# Antibody Fv variants against an archaeal DUF86 domain-containing protein

Target sequence: MQKSYEVLDKIKELRNLSNEIEKRLEKDGLSITNIPKEQLFNHNIKNIIGAMEGLLRNEPQERHVIRLEKEIPDAYNNINKIKESAPGRLNSVHLDNIKDLVTFLEKAYPRL

Starting Fv, with the heavy chain (HC) and light chain (LC) each numbered sequentially: VH: EVKLVESGGGLVQPGGSLRLSCATSGFTISNYLMAWVRQPPGKALEWLAFISSKFYGSTTDYSASVKGRFTISRDNSQSILYLQMNTLRAEDSATYYCARSLGWPYYLLYWGQGTLVTVSA VL: QVLMTQTPLSLPVSLGDQASISCRSSQSLLNEYGRNLLEWYLQKPGQSPKLLIYKASNRASGVPDRFSGSGSGTDFTLKISRVEAEDLGVYYCFQTLTTPYTFGGGTKLEIK

Computed backbone of the complex, before any changes:
Amino acid sequence: MQKSYEVLDKIKELRNLSNEIEKRLEKDGLSITNIPKEQLFNHNIKNIIGAMEGLLRNEPQERHVIRLEKEIPDAYNNINKIKESAPGRLNSVHLDNIKDLVTFLEKAYPRL
Amino acid sequence: EVKLVESGGGLVQPGGSLRLSCATSGFTISNYLMAWVRQPPGKALEWLAFISSKFYGSTTDYSASVKGRFTISRDNSQSILYLQMNTLRAEDSATYYCARSLGWPYYLLYWGQGTLVTVSA
Amino acid sequence: QVLMTQTPLSLPVSLGDQASISCRSSQSLLNEYGRNLLEWYLQKPGQSPKLLIYKASNRASGVPDRFSGSGSGTDFTLKISRVEAEDLGVYYCFQTLTTPYTFGGGTKLEIK
């Protein structure tokens, strides 16, 4: 399925960005003021990835849909909070790329 | 937990109007696609309309049988879904159900118990 | 407009029998991800409909495994491996590929 491969590629991109966040947080992980929101955001992203993978595997969808209905709005809110709280550990281009990927997945998951 | 209760059904004359209400609890109504489905006595189910979640722009669509006569809407502050029915006809006589999706597009997992509308001279 | 044709209109069974209900659509129900947007509902006497199957073959939460859905494109089947008294009622197929969304005419499962 060409469309399914497109979703898999977007998940791979999102996972790579999430891994970059983890590496940056581990390297800089002593800043107490920034760790909770960036770490919460990264857990939020990993939860989106896990639910999307479950839908692609045609797992029973109810728990994955319920998860996405919560996690996707939370991701948008977290991106906004990180952007508003001043230049942080994550640059604006990185956050914009994550937002674009989440937006793509938001439109795709109901059709999986 | 999730609860839907329809009301507002009754007897109405042909050409008349009626507004059905679907009181909801246990969820934020604007986060979900909501639908109206009807069933004439002894007949098959007929999908009538949906209103999409706020995340998809709260867009609406209708079956051909009611388009232009019926309007789906919701009041997010009161958690009520509405069906405004105008220019009623005898063939609109049915039990009317409201339903909530599990997600996009339309797995109608939660249904109300229905409200009866009878259009008769 | 997608026409949904169910057969048979009435299916008399003895308890413990296997039952098989057919639904045929006037056009393919496959979406861009290769999912069949076909649902099965049961309406027991005097009750609201209940979702049994979504995407042709996925059981909704709490639905016994004696219910199975199969088929693709335009041809779909709901099977009940061992009919119980609680399974009696009218079964409807429902397509959500394109508006207007359409139910089949129903199949009444009843005791011989």

All structures and outcomes here come from computational prediction, and none has been tested by experiment.

## HC F55H + LC N31S + LC G34Y

HC F55H + LC N31S + LC G34Y is far inferior to the starting design by the score. In that design, HC F55 in CDR-H2 rests on target P73. In CDR-L1, LC N31 hydrogen-bonds to the target R111 backbone and LC G34 grazes target M1.

The variant has no reliable pose, so its contacts cannot be read. Serine may be too short to reach R111, or tyrosine may strain a loop shaped around glycine. The starting design remains the running best.

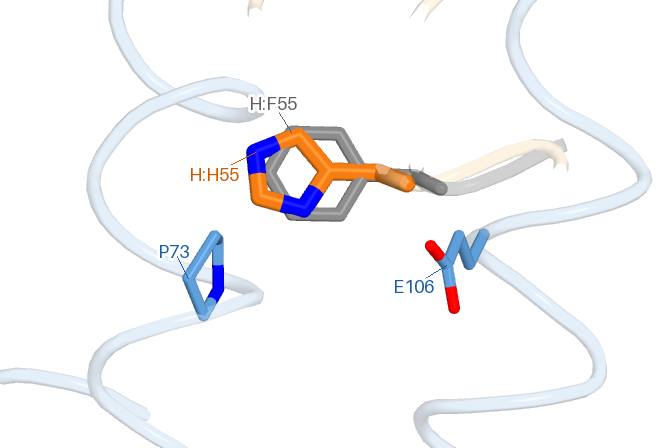
HC F55H near target P73 and E106, with the old side chain in gray, the new one in orange and target residues in blue. Dashes in these pictures mark polar contacts in a single prediction; the discussion ignores those that don't recur across predictions.

## HC Y56R + LC N58F

HC Y56R + LC N58F is predicted to strengthen binding. HC Y56 hydrogen-bonds to the target E106 backbone and lies against target P110. Arginine gives up P110 but bonds to the backbone of target E106 and K107, and leans on K107. Exposed carbonyls near a helix end are plausible partners for its guanidinium group.

In CDR-L2, LC F58 trades a hydrogen bond to target N58 for packing across target N58, E59 and Q61. LC R35 also shifts, bonding to target R57 and N58 and releasing L56. Either replacement could account for the gain, and both enter the running best.

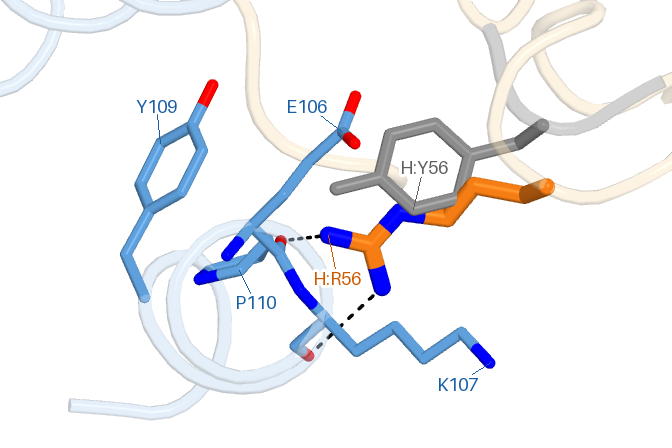
HC Y56R with target E106, K107, Y109 and P110.

## HC Y107F + LC N31Y + LC R35Y

With HC Y107F + LC N31Y + LC R35Y, the modelled interaction gets much weaker, and no dependable pose emerges. All the replaced side chains are hydrogen bonders: HC Y107 to target E62, LC N31 to the target R111 backbone, and LC R35 to target N58 and the backbone of L55, R57 and L112.

Phenylalanine lacks the needed hydroxyl, and a rigid tyrosine is unlikely to reproduce the arginine's network. The individual costs cannot be separated, and the variant is dropped.

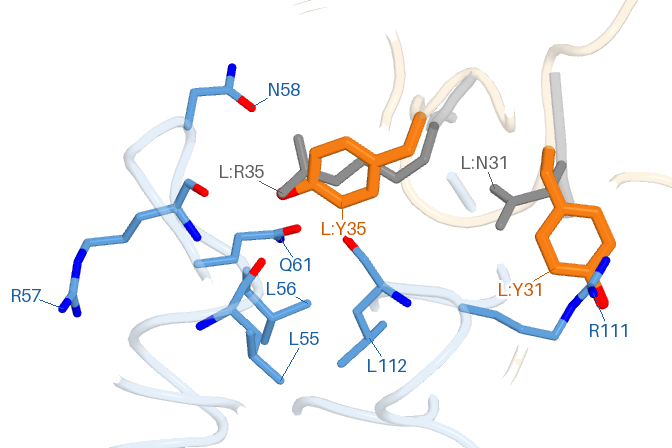
LC R35Y + LC N31Y laid onto the earlier design's pose, with target L55, L56, R57, N58, Q61, R111 and L112.

## HC K54I + HC R56L + LC F58N

HC K54I + HC R56L + LC F58N is about level with the running best by the score. HC position 54 makes no lasting contact as either residue. HC L56 exchanges backbone hydrogen bonds for packing on target E106 and K107, while LC N58 only brushes target P60.

LC R35 loses its bonds to target L55 and R57. Meanwhile, HC S53 gains a bond to target E106, and HC N31 and F55 settle against target P73 and Y76, respectively. Gains and losses seem to cancel, and the running best stands.

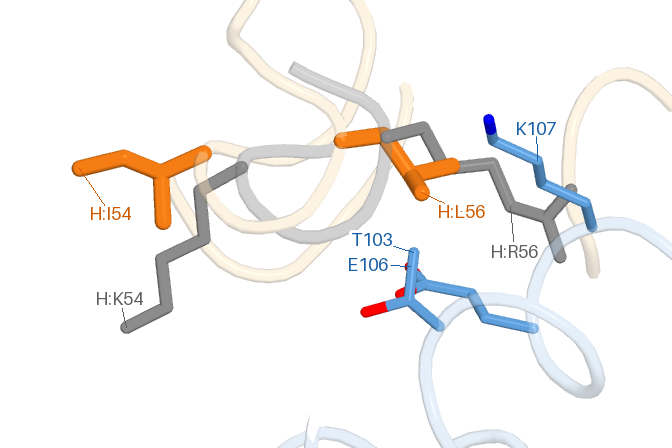
HC R56L + HC K54I with target T103, E106 and K107, the old binder laid onto the new pose.

## LC Y33S + LC L97I

LC Y33S + LC L97I makes a poorer predicted binder. The LC Y33 ring lies against target K3, S4, V7, R111 and L112, bridging the two ends of the target chain. Serine keeps L112 and bonds to the R111 backbone, but abandons the N-terminal helix.

LC position 97 in CDR-L3 hardly reaches target R111 before or after, so the lost ring is the likelier cause. Neither replacement is kept.

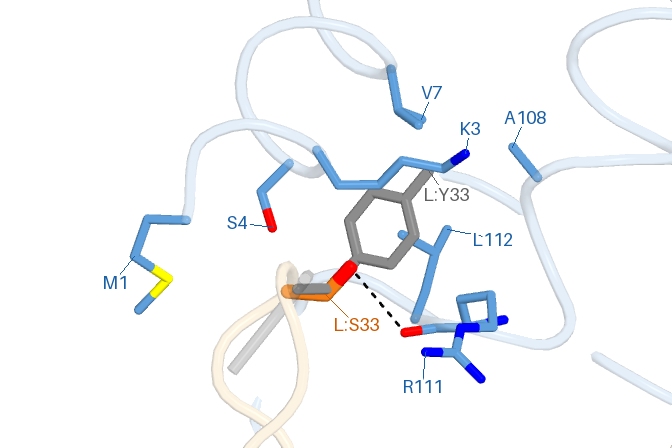
LC Y33S with target M1, K3, S4, V7, A108, R111 and L112.

## HC L102I + LC Y54W + LC F58T

HC L102I + LC Y54W + LC F58T is predicted to weaken binding. HC L102 in CDR-H3 fits against target E62, V65 and I66. Isoleucine, branched nearer its backbone, only skims I66.

At framework position LC 54, tryptophan still packs against target Q61 but loses the tyrosine's bond to its backbone. LC T58 makes no stable contact, and bonds from LC K55 to target Q61 and LC R35 to target R57 disappear. The cost may be spread across these losses. The running best is unchanged.

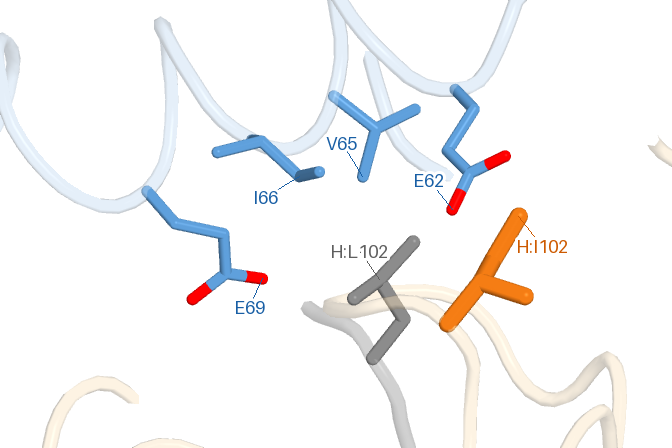
HC L102I with target E62, V65, I66 and E69.

## HC R56G + LC Y54H + LC L97P

HC R56G + LC Y54H + LC L97P is inferior by the score. Without a side chain, HC position 56 lets go of target E106 and K107. LC H54 stays against target Q61 but, like tryptophan, misses its backbone, suggesting that this bond depends on the reach of the tyrosine hydroxyl.

LC P97 loses a marginal touch on target R111, LC R35 releases target R57, and LC F58 leaves target E59. The variant is set aside.

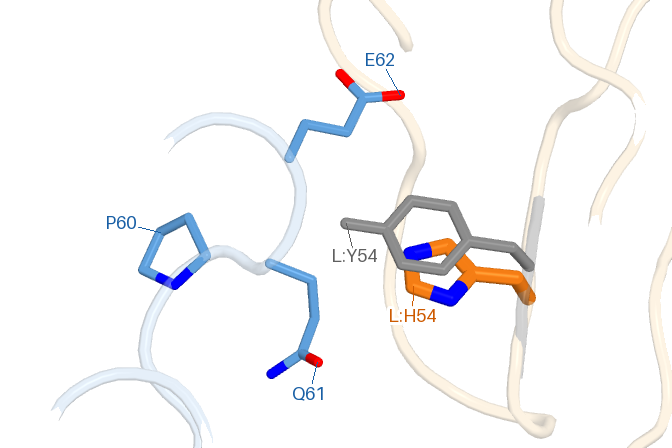
LC Y54H with target P60, Q61 and E62.

## HC R56K + LC E32D

For HC R56K + LC E32D, the modelled interaction gets weaker, although both charges are conserved. HC K56 keeps the bond to the target E106 backbone but loses K107.

LC E32 packs against target K3 and R111, forms a salt bridge with R111 and makes a main-chain bond with target M1. The shorter aspartate pairs with K3 instead, leaving R111 and M1. LC R35 also loses target R57. Side-chain reach may matter as well as charge, and neither replacement is carried forward.

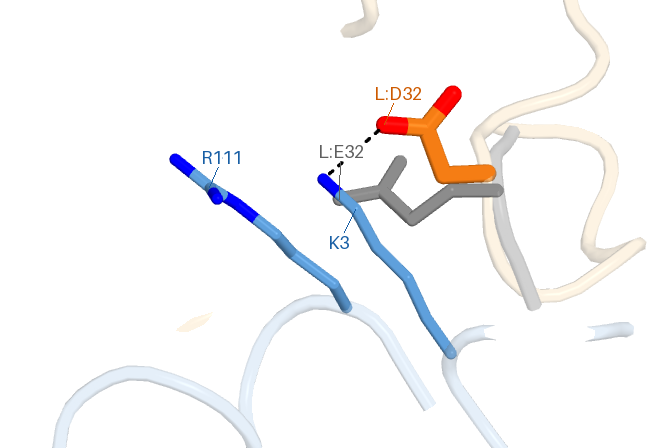
LC E32D with target K3 and R111.

## HC G103R + LC E32N

HC G103R + LC E32N yields a poorer predicted binder. LC N32 retains target M1 and K3 but, being short and neutral, loses the packing and salt bridge with target R111. That loss is shared with the aspartate variant.

HC R103 gains little over glycine, only grazing target V65 and E69. HC Y32 comes off target E69, HC L102 off V65 and LC Y33 off S4, so the added bulk may also disturb the fit. The running best stays.

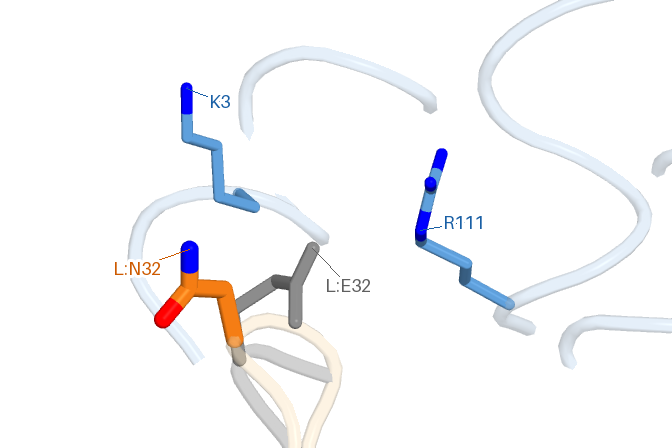
LC E32N with target K3 and R111.

## HC F55Y + HC W104S + LC L37M

HC F55Y + HC W104S + LC L37M is superior by the score. HC W104 packs against target Y109 and P110. Serine gives up the P110 packing but stays against Y109 and hydrogen-bonds to it, while its backbone bonds to target E69. A small residue may let CDR-H3 sit closer.

HC Y55 keeps target P73 and adds packing on E106. LC M37 merely moves a faint contact from target R111 to P110. No replacement is isolated, and all three join the running best.

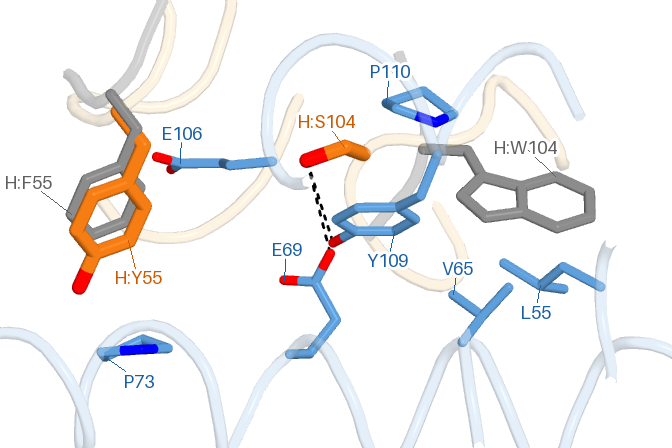
HC W104S + HC F55Y with target L55, V65, E69, P73, E106, Y109 and P110.

## HC R56Q + LC Y33K + LC K55R

HC R56Q + LC Y33K + LC K55R is predicted to weaken binding sharply, and the variant cannot be placed with confidence. It removes the HC arginine that bonds to target E106 and K107, and alters LC K55, which bonds to target Q61 and lies against L112.

It also puts lysine where the LC Y33 ring sits beside target K3 and R111. Charge repulsion there is plausible but unproven. The variant is discarded.

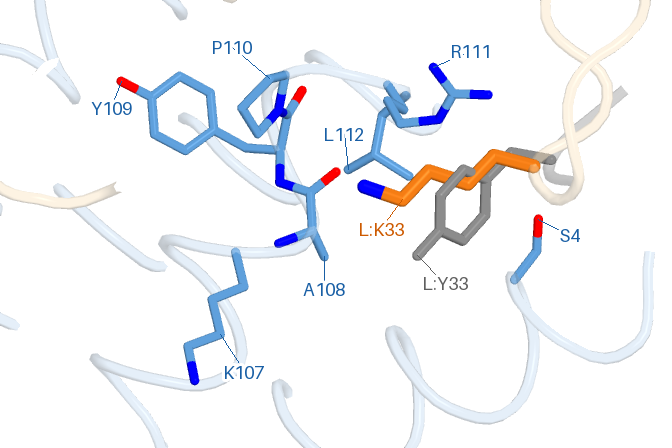
LC Y33K laid onto the earlier design's pose, with target S4, K107, A108, Y109, P110, R111 and L112.

## HC R56L + LC R35K + LC L97Y

HC R56L + LC R35K + LC L97Y leaves predicted binding essentially unchanged. HC L56 again packs on target E106 and K107. LC K35 preserves the bonds to target N58 and L112 but not L55 and R57, so lysine appears to do part of the arginine's job.

LC Y97 adds a backbone bond to target R111. New contacts, including a salt bridge from HC R100 to target E69, may offset losses at target Q61, E62 and P110. The running best is retained.

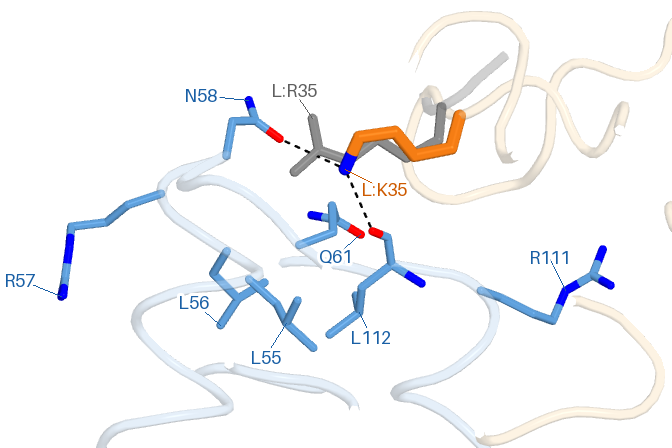
LC R35K with target L55, L56, R57, N58, Q61, R111 and L112.

## HC Y32H + HC Y106N + LC L97Y

With HC Y32H + HC Y106N + LC L97Y, the modelled interaction gets stronger. LC Y97 again turns a glancing contact into a backbone bond to target R111, this time with LC R35 present.

HC position 32 in CDR-H1 only grazes target E69 as either residue, and HC N106 just reaches target P110, where tyrosine had no steady contact. The HC G103 backbone gains a bond to target E69, perhaps because smaller neighbors let the loop adjust. The credit cannot be divided, and this variant becomes the running best.

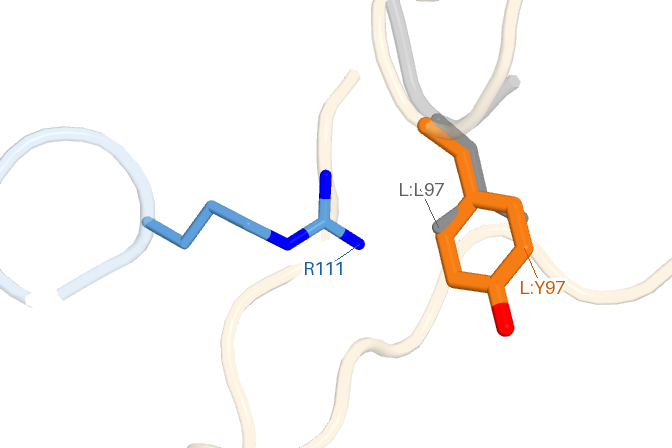
LC L97Y with target R111.

## HC R56D + HC S104M

HC R56D + HC S104M is inferior by the score. HC R56 here bonds to the target E106 backbone. Aspartate cannot donate that bond, may be repelled by E106, and makes no lasting contact.

HC S104 only brushes target P110 in the running best, whereas methionine packs against target V65 and P110. That added packing apparently does not make up for the losses, which include LC M37 leaving target R111. Neither replacement is adopted.

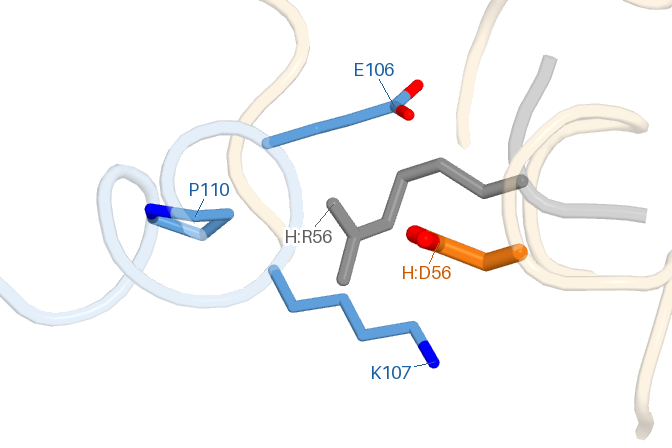
HC R56D with target E106, K107 and P110.

## HC S104D + LC Y33F + LC R35F

HC S104D + LC Y33F + LC R35F is a much poorer predicted binder, with no trustworthy pose. Phenylalanine at LC 35 cannot supply the side-chain bonds to target L55, R57, N58 and L112, echoing the earlier variant with tyrosine there.

LC F33 keeps a ring for the patch around target V7 but drops the hydroxyl, and HC D104 adds charge near target P110. Their separate effects are unknown. The running best holds.

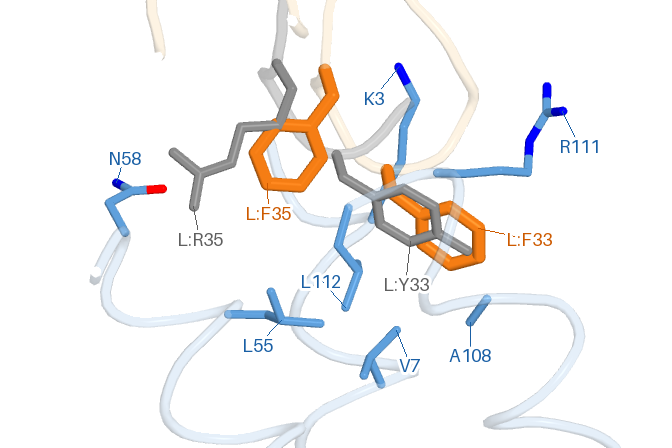
LC Y33F + LC R35F with target K3, V7, L55, N58, A108, R111 and L112.

## HC S53T + HC R56L

HC S53T + HC R56L is comparable to the running best by the score. HC T53 bonds to target E106, where serine had no steady contact, and HC L56 swaps its backbone bond for packing on target E106 and K107. HC N31 and H32 gain packing on target P73 and E69, respectively.

Every variant with this leucine shows HC position 53 bonding to E106, which suggests an alternative, roughly equivalent fit for CDR-H2. The replacements are not carried forward.

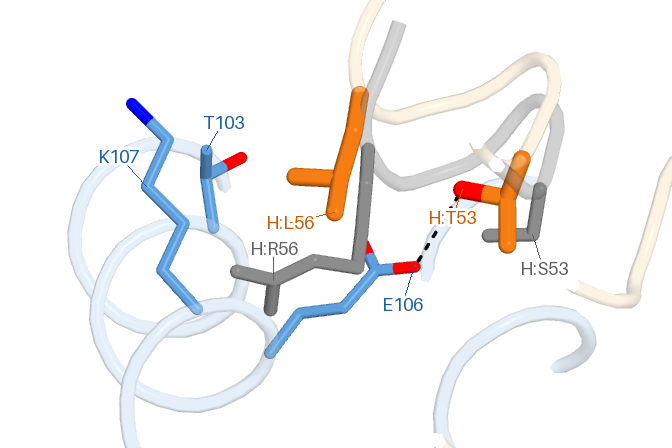
HC R56L + HC S53T with target T103, E106 and K107, the old binder laid onto the new pose.

## The final design and what the target favors

The overall best carries HC Y32H + F55Y + Y56R + W104S + Y106N and LC L37M + N58F + L97Y. It is far superior to the start by the score, and its predicted interface is moderately confident.

Final sequence: VH: EVKLVESGGGLVQPGGSLRLSCATSGFTISNHLMAWVRQPPGKALEWLAFISSKYRGSTTDYSASVKGRFTISRDNSQSILYLQMNTLRAEDSATYYCARSLGSPNYLLYWGQGTLVTVSA VL: QVLMTQTPLSLPVSLGDQASISCRSSQSLLNEYGRNMLEWYLQKPGQSPKLLIYKASFRASGVPDRFSGSGSGTDFTLKISRVEAEDLGVYYCFQTYTTPYTFGGGTKLEIK

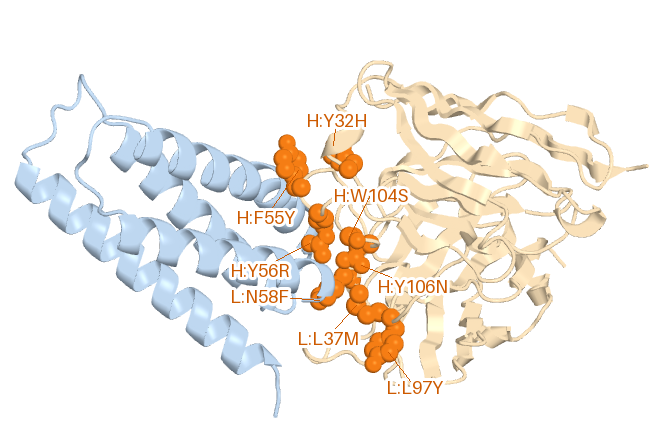
The whole final complex, with the target in pale blue, the binder in pale orange and side chains that differ from the start as orange spheres.

The predictions favor a light chain that surrounds the target's C-terminal R111 and L112. This calls for a long acidic residue at LC 32, tyrosine at LC 33 to bridge to target K3 and V7, and backbone hydrogen bonding from LC N31, with LC Y97 adding a bond to R111. LC 35 suits a long, positive donor linking target L112 to the L55–N58 stretch: arginine, with lysine tolerated in one combination. LC Y54 and K55 hold target Q61, while LC F58 covers target N58 and E59 but seems less essential.

On the heavy chain, they favor leucine at 102 against target E62 and V65, small residues at 103 and 104 near target E69, and tyrosine at 55 on target P73. HC 56 suits arginine for hydrogen bonding near target E106, or leucine for packing.

Since replacements always come in combination, the warnings are inferences. The predictions argue against aromatics at LC 35, shorter side chains at LC 32, losing the tyrosine at LC 33 or LC 54, isoleucine at HC 102, and glycine or aspartate at HC 56.